The target is a TfoX N-terminal domain-containing protein from the Bacteroidota/Chlorobiota group.

Target sequence: MNALNKYNEAGESIEGAVSSNFFGKPCFKYNGKAFLSFFQEQMVFKLTNPEIHKEAMSLTGTKLFDPSGKNRPMKQWVQIPSEYSEKLIYFAEKAKEL

Starting antibody Fv, numbered sequentially along each chain: VH: QVQLVQSGAEVKKPGSSVKVSCKASGGTFKYHAISWVRQAPGQGLEWMGWIIRANGKTNYAQKFQGRVIITADESSNTAYMELNSLKSEDTAVYYCAKDNGNPDPSGSEFSFGGLRIWGQGTMVTVSS VL: DIVLTQTPLSLPVSLGDQASISCRSSQSVLDSIGLPLLHWYLQKPGQSPKLLIYKAIFQASGVPDRFSGSGSGTDFTLKISRVEAEDLGVYFCSQYDSSGSITFGAGTKLELK

Here is the predicted structure of the unmutated complex.
Amino acid sequence: MNALNKYNEAGESIEGAVSSNFFGKPCFKYNGKAFLSFFQEQMVFKLTNPEIHKEAMSLTGTKLFDPSGKNRPMKQWVQIPSEYSEKLIYFAEKAKEL
Amino acid sequence: QVQLVQSGAEVKKPGSSVKVSCKASGGTFKYHAISWVRQAPGQGLEWMGWIIRANGKTNYAQKFQGRVIITADESSNTAYMELNSLKSEDTAVYYCAKDNGNPDPSGSEFSFGGLRIWGQGTMVTVSS
Amino acid sequence: DIVLTQTPLSLPVSLGDQASISCRSSQSVLDSIGLPLLHWYLQKPGQSPKLLIYKAIFQASGVPDRFSGSGSGTDFTLKISRVEAEDLGVYFCSQYDSSGSITFGAGTKLELK
């Protein structure tokens, strides 16, 4: 299963999540708010809980989401390498929680 | 994981009605569509309609419009399909199935997963 | 109203064969990000249908990698790279229309020669 398929399975597993667009990229929204996106073959999570954000940032290769590429990252959005397959749904659920 | 458990088999006379239940367990499905799909013996799948529990919105296949009523009961986490004015050609297995449905009933956003979870089916036989 | 045409209606195979099933739609329907709302199901004898492939190309969880979907517009294909005994049954395609109604194809029976 490729990275895009893993992304879709993670988003589809979240009850009430709806496929949509975010900054011209695919996303999932919950209650009208984007919480999960896909960029450069990796999943991107909105993590507003500081403990969860720290947990995600501790994973090797994880970085803040910078869709412009101009060193202007979105501080609440964390881009996690696709090889952390077992954690993808966990972080998707945490991102949904606000 | 969510499971869908349907009511038992029924034998009905022509002209009567049937009401099949579909209870979800192992999770919630407030924002998802519950579809009803039937299959006559030896035949393909035929979509009848869906309901979104959160807002009570329904959508019925044109063939069944006026004969089918799909409802949901929040307190029991159960959806129902009632088919009226039964004929012998209504003899079929009736399935409920869960989709990660669009919570916006205007239809501007679509379901993104297909019918992911299916009930076991309920055989309804219509005979004299 | 969408019409889905599946071909072939019956596909006799030997175990280990590659199998290919076609679904042609009377109209193209896309989700909000441009993916086809075209899905594939397998119904094994005596069982409920099971989702295999969604939005033309994505495997549902637990589906073996030997199943793949392809296509765009109105022409879609399900492939099985090496048929196993557990793959026998009837395959259905389905599509949402713009009103949220669902249409199923007539089915393709995958069976042993």

All structures and binding outcomes here are computed predictions, not measurements.

## Design 1

Heavy tyrosine 31 goes to tryptophan, asparagine 102 to leucine and arginine 116 to glutamine. Tyr31 rests against target Gly16, Asn102 has no stable contact, and Arg116 forms a salt bridge with target Glu9.

This is a much poorer predicted binder, with no reliable pose. Losing the charge pair may contribute, though no replacement is isolated.

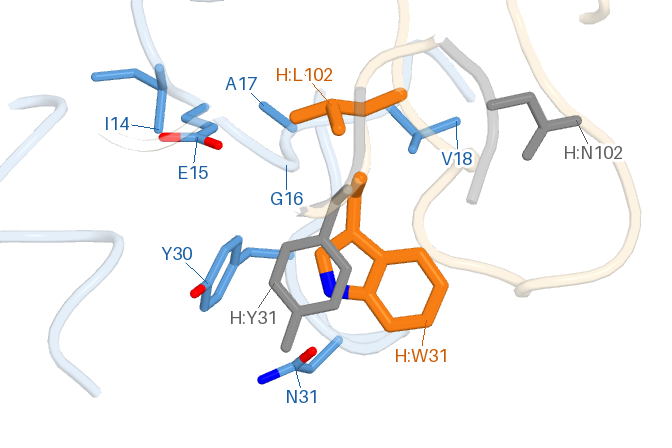
Heavy Trp31 and Leu102 overlaid on the parent pose near target Gly16 and Tyr30, with old side chains gray, new ones orange and target residues blue. Each close-up shows one of several predicted models, with close polar atoms joined by dashes; a bond that most other predictions lack is treated as absent in the text.

## Design 2

The replacements are heavy glycine 113 to tyrosine, light phenylalanine 58 to histidine and light serine 61 to glycine. Gly113 grazes target Glu12, Phe58 lies against the target helix at Leu4, Asn5 and Asn8, and Ser61's backbone hydrogen-bonds to target Glu9.

The result is a far poorer predicted binder that cannot be placed confidently. A ring replacing glycine could crowd the interface.

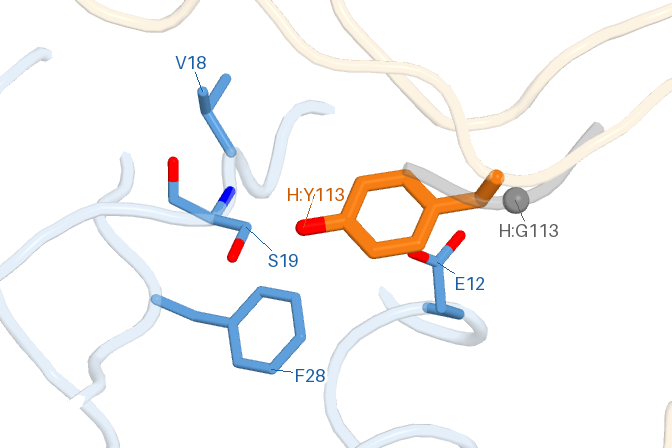
Heavy Tyr113 overlaid on the parent pose near target Glu12 and Val18.

## Design 3

Heavy tyrosine 31 goes to arginine, asparagine 102 to serine and glycine 113 to serine. Tyr31 contacts target Gly16, Asn102 has no steady partner, and Gly113 brushes target Glu12.

This is a better predicted binder and becomes the parent sequence. Arg31 contacts target Gly16 and Tyr30 and hydrogen-bonds to target Asn31. Ser113 hydrogen-bonds to target Glu12, Ser102 stays free, and heavy Ser111 now meets target Val18. The added polar contacts plausibly help, but the replacements share the credit.

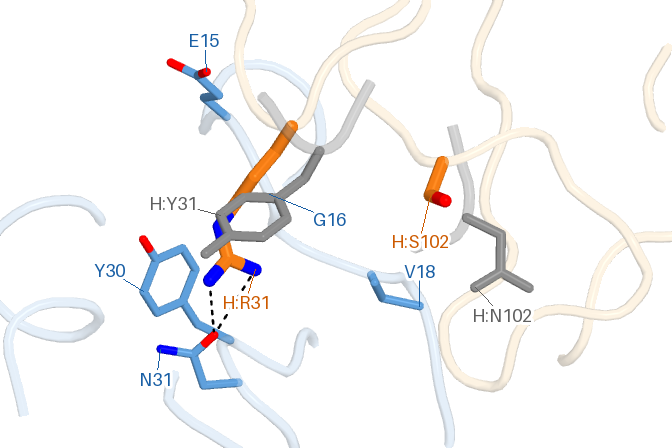
Heavy Arg31 and Ser102 with target Gly16, Tyr30 and Asn31.

## Design 4

Heavy serine 111 goes to isoleucine, light isoleucine 33 to aspartate and light phenylalanine 58 to tyrosine. The old residues contact target Val18, Ser20 and the helix, respectively.

The design is a much poorer predicted binder. With no dependable pose, contacts cannot explain why.

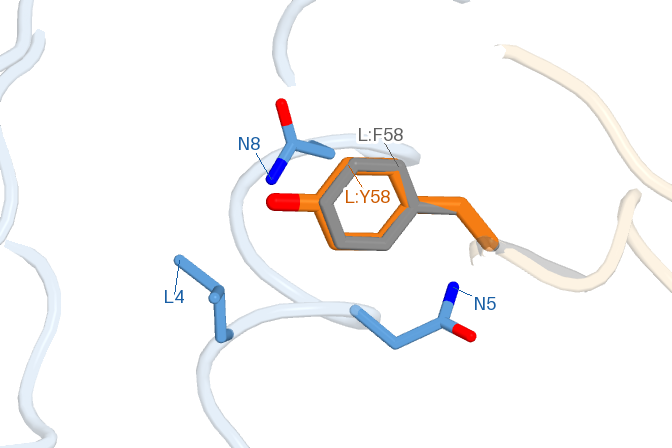
Light Tyr58 overlaid on the parent pose beside target Leu4, Asn5 and Asn8.

## Design 5

In heavy CDR3, asparagine 100 goes to serine, phenylalanine 110 to methionine and serine 113 to isoleucine. Asn100 and Ser113 hydrogen-bond to target Glu12, the former to its backbone, while Phe110 skims target Val18.

A far poorer predicted binder results, without a trustworthy pose. Isoleucine cannot replace serine's hydrogen bond, which may be part of the cost.

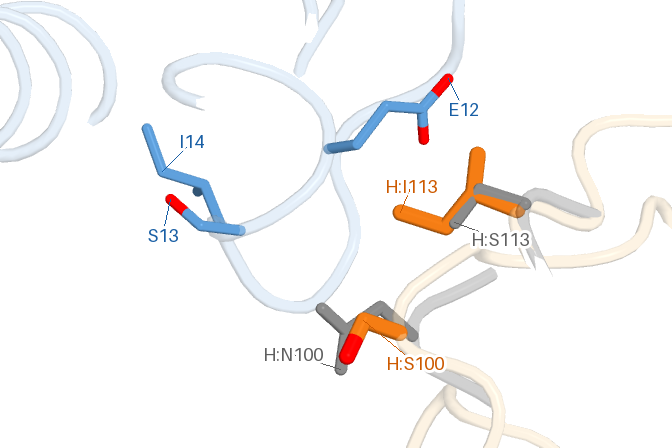
Heavy Ser100 and Ile113 overlaid on the parent pose near target Glu12.

## Design 6

Heavy glutamate 109 goes to isoleucine, light phenylalanine 58 to histidine and light alanine 60 to arginine. Glu109 leans on target Val18, Phe58 covers the helix, and Ala60 lightly touches target Met1 and Glu9.

This is a much poorer predicted binder, and its placement is uncertain. Histidine 58 also features in design 2, making it a suspect, although it never appears alone.

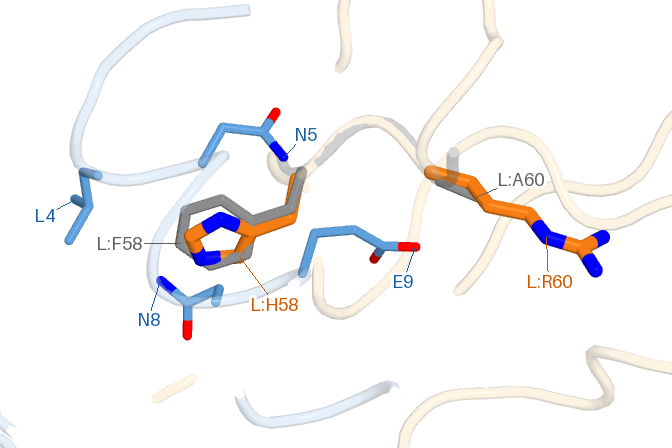
Light His58 and Arg60 overlaid on the parent pose near target Asn5, Asn8 and Glu9.

## Design 7

Heavy histidine 32 goes to lysine, heavy serine 111 to alanine and light isoleucine 57 to phenylalanine. His32 sits against target Glu15, Ser111 against target Val18, and Ile57 just reaches target Asn5.

Despite the positive charge offered near Glu15, this is a far poorer predicted binder. No convincing pose emerges to show why.

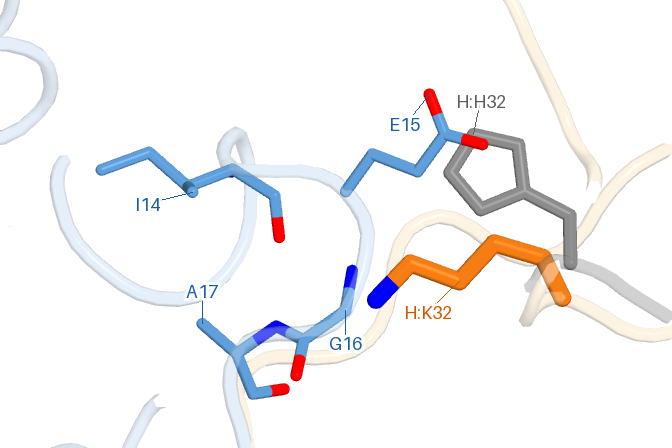
Heavy Lys32 overlaid on the parent pose beside target Glu15.

## Design 8

The replacements are heavy phenylalanine 29 to leucine, heavy serine 111 to methionine and light lysine 55 to isoleucine. Phe29 grazes target Glu15, Ser111 contacts target Val18, and Lys55 salt-bridges target Glu12.

The combination is a much poorer predicted binder with no settled pose. Bringing hydrophobic groups near that glutamate may be unfavorable.

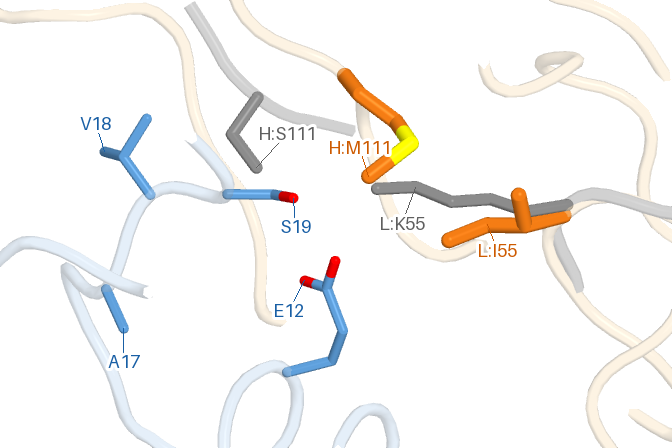
Heavy Met111 and light Ile55 overlaid on the parent pose near target Glu12 and Val18.

## Design 9

Light isoleucine 33, which rests on target Ser20 from CDR1, goes to asparagine.

This single replacement gives a much better predicted binder and the new parent sequence. Asn33 hydrogen-bonds to target Asn21 and the Ser20 backbone, and contacts target Pro26. Its amide can both donate and accept hydrogen bonds, which probably suits this polar strand. The gain comes despite light Lys55 losing its salt bridge, and light Ser61 and Asp65 losing contacts with target Glu9 and Met1.

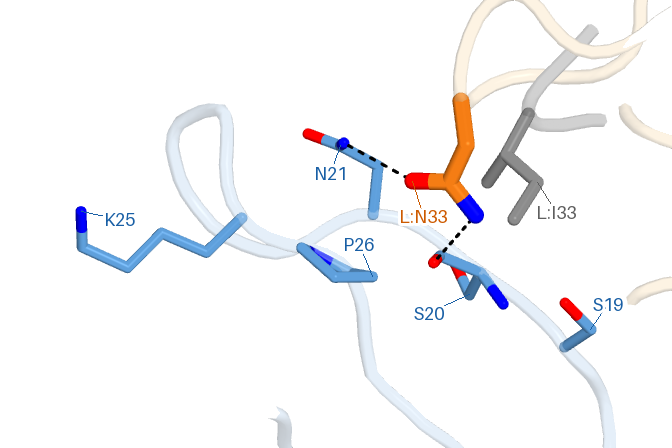
Light Asn33 with target Ser20, Asn21 and Pro26.

## Design 10

Heavy arginine 116, the salt-bridge partner of target Glu9, goes to lysine.

The design is a comparable predicted binder, so the parent sequence stays. Lysine keeps the bridge, although light Ser61 loses a hydrogen bond to Glu9. Either positive side chain seems adequate here.

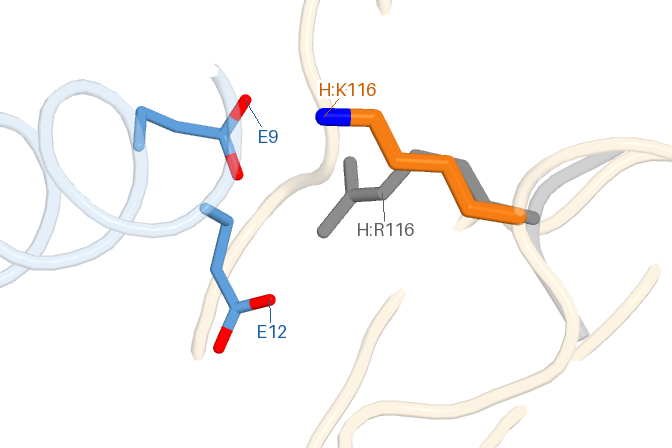
Heavy Lys116 with target Glu9 and Glu12.

## Design 11

Heavy arginine 31 returns to tyrosine, light asparagine 33 goes to glycine and light phenylalanine 58 to leucine. Arg31 hydrogen-bonds to target Asn31, Asn33 to target Ser20 and Asn21, and Phe58 covers the helix.

This is a poorer predicted binder. Leu58 keeps the helix contacts, but Tyr31 and Gly33 have no steady partners, and light Ser61 drops a bond to target Glu9. The missing hydrogen bonds are the likely cause.

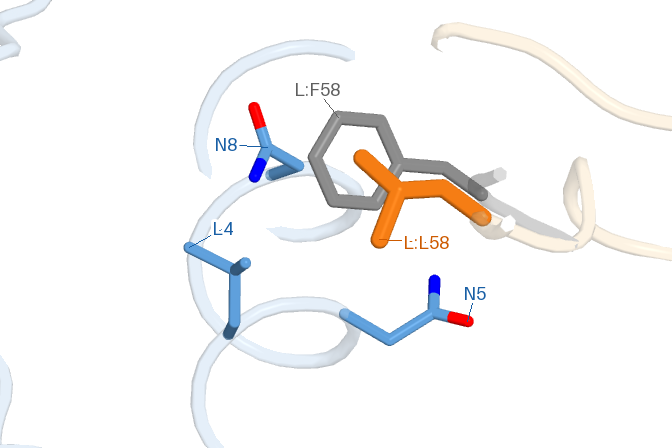
Light Leu58 with target Leu4, Asn5 and Asn8.

## Design 12

Heavy serine 111 goes to aspartate, light phenylalanine 58 to leucine and light glutamine 59 to tyrosine. Ser111 now hydrogen-bonds to the target Ser19 backbone, Phe58 lies on the helix, and Gln59's backbone bonds to target Asn5.

The outcome is a poorer predicted binder. Those contacts persist, and light Tyr54 gains one with target Glu12. However, Asp111 brings a negative charge close to that glutamate, so repulsion is a reasonable explanation.

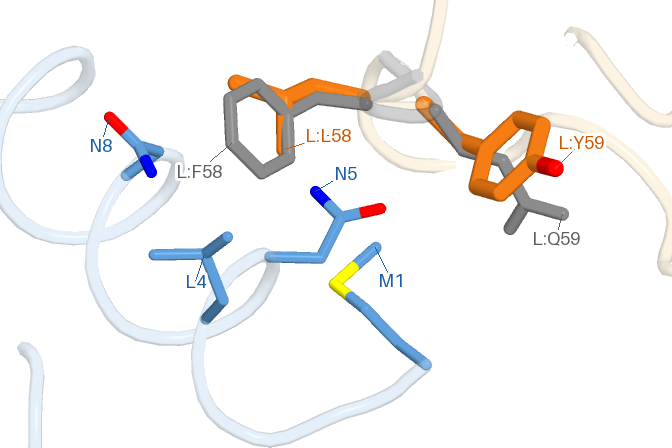
Light Leu58 and Tyr59 with target Met1, Leu4, Asn5 and Asn8.

## Design 13

Light phenylalanine 58, against target Leu4, Asn5 and Asn8, goes to leucine on its own.

It is about as good a predicted binder as the parent sequence, which is retained. Leu58 contacts Asn5 and Asn8 but not Leu4, while light Tyr54 picks up target Glu12. The ring appears dispensable, pointing to the other replacements in designs 11 and 12.

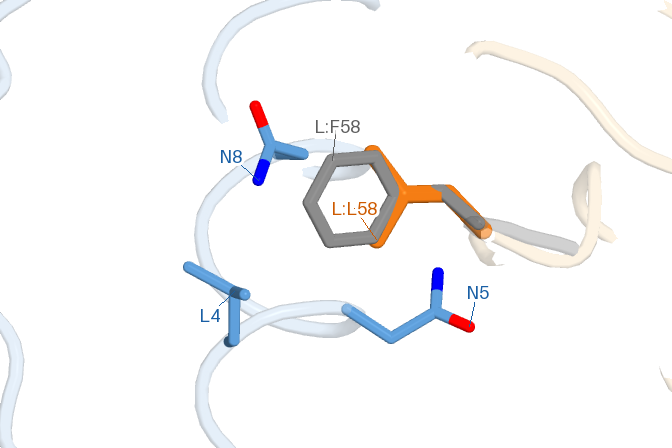
Light Leu58 beside target Leu4, Asn5 and Asn8.

## Design 14

Heavy serine 102 goes to lysine, heavy arginine 116 to threonine and light phenylalanine 58 to serine. Ser102 brushes target Val18, Arg116 pairs with target Glu9, and Phe58 covers the helix.

This is a far poorer predicted binder, lacking a reliable pose. Removing both a charge partner and hydrophobic bulk may leave the helix poorly held.

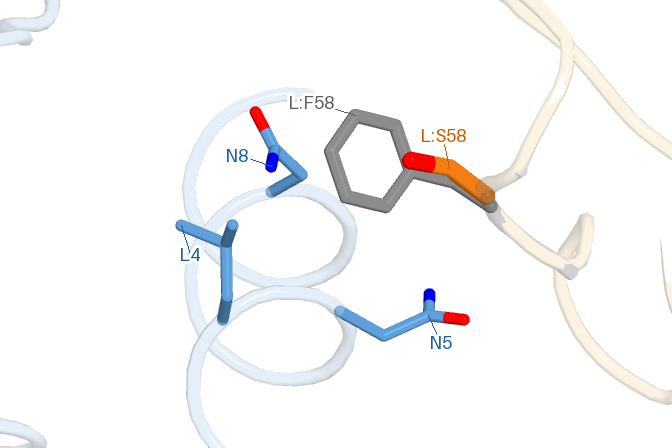
Light Ser58 overlaid on the parent pose near target Leu4, Asn5 and Asn8.

## Design 15

Heavy proline 103 goes to valine, heavy glycine 114 to alanine and light phenylalanine 58 to leucine. Neither heavy residue steadily touches the target, while Phe58 lies on its helix.

A better predicted binder results and becomes the parent sequence. Leu58 keeps the helix contacts, Val103 grazes target Gly16 and Val18, and Ala114 stays free. Heavy Asn100 gains a hydrogen bond to target Glu12, and heavy Ser102 one to the target Gly16 backbone. Heavy Arg31 trades target Asn31 for Glu15, and light Ser61 loses a bond to target Glu9. Since Leu58 alone changes little, the heavy replacements may help by reshaping CDR3.

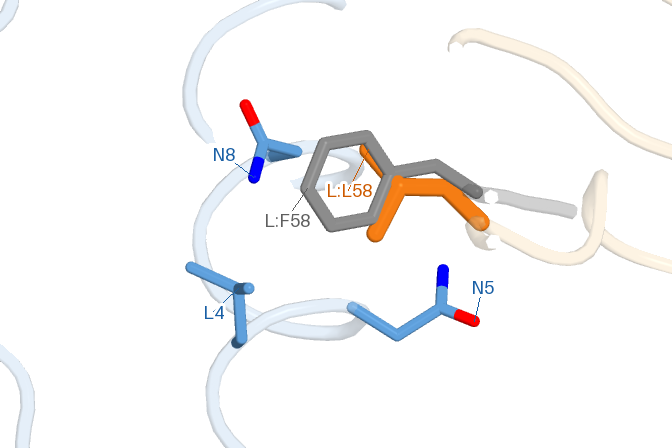
Light Leu58 shown with target Leu4, Asn5 and Asn8.

## Design 16

Heavy serine 111 goes to leucine, light tyrosine 54 to serine and light serine 61 to lysine. Ser111 bonds to the target Ser19 backbone. Framework Tyr54 contacts target Asn8, Glu9 and Glu12, and both it and Ser61's backbone hydrogen-bond to Glu9.

This is a much poorer predicted binder, and the pose shifts. Leu111 meets target Val18, Ser54 scarcely reaches Glu12, and Lys61 has no stable contact. Heavy Asn100 and Ser102 lose their new bonds. Fresh contacts, including a salt bridge from heavy Lys98 to target Glu15, apparently cannot compensate.

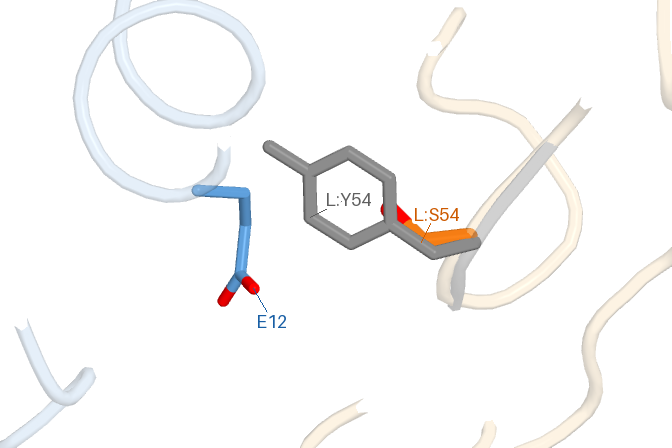
The light tyrosine 54 to serine replacement near target Glu12, with the parent overlaid on the new pose.

## What the predictions favor

Design 15 is best overall and a much better predicted binder than the start. It carries heavy Arg31, Ser102, Val103, Ser113 and Ala114, plus light Asn33 and Leu58.

Final sequence: VH: QVQLVQSGAEVKKPGSSVKVSCKASGGTFKRHAISWVRQAPGQGLEWMGWIIRANGKTNYAQKFQGRVIITADESSNTAYMELNSLKSEDTAVYYCAKDNGSVDPSGSEFSFSALRIWGQGTMVTVSS VL: DIVLTQTPLSLPVSLGDQASISCRSSQSVLDSNGLPLLHWYLQKPGQSPKLLIYKAILQASGVPDRFSGSGSGTDFTLKISRVEAEDLGVYFCSQYDSSGSITFGAGTKLELK

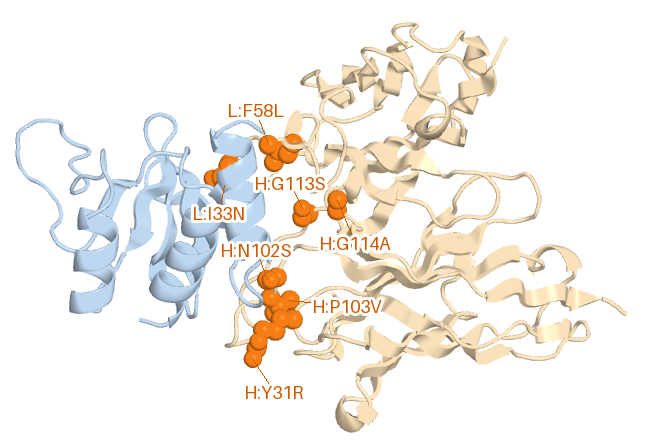
The final complex, with the target pale blue, the binder pale orange and side chains differing from the start as orange spheres.

Along the target's Ser19 to Asn21 strand, the predictions favor compact, neutral hydrogen-bonding groups. Light Asn33 is the only gain traced to a single replacement. Heavy Ser111 also bonds there, and every design changing it fares worse, though always alongside other replacements.

Target Glu9 and Glu12 suit positive charges and hydrogen-bond donors: arginine or lysine at heavy 116, heavy Asn100 and Ser113, and light Tyr54 and Lys55. The helix at target Leu4, Asn5 and Asn8 accepts phenylalanine or leucine at light 58. Heavy Arg31, His32 and Ser102 hold the target's Glu15 and Gly16 loop.

With the caveat that the evidence comes from combined replacements, the predictions argue against negative charge near Glu12, removing the glutamates' partners, polar residues at light 58, and bulky hydrophobic groups at heavy 111 or 113.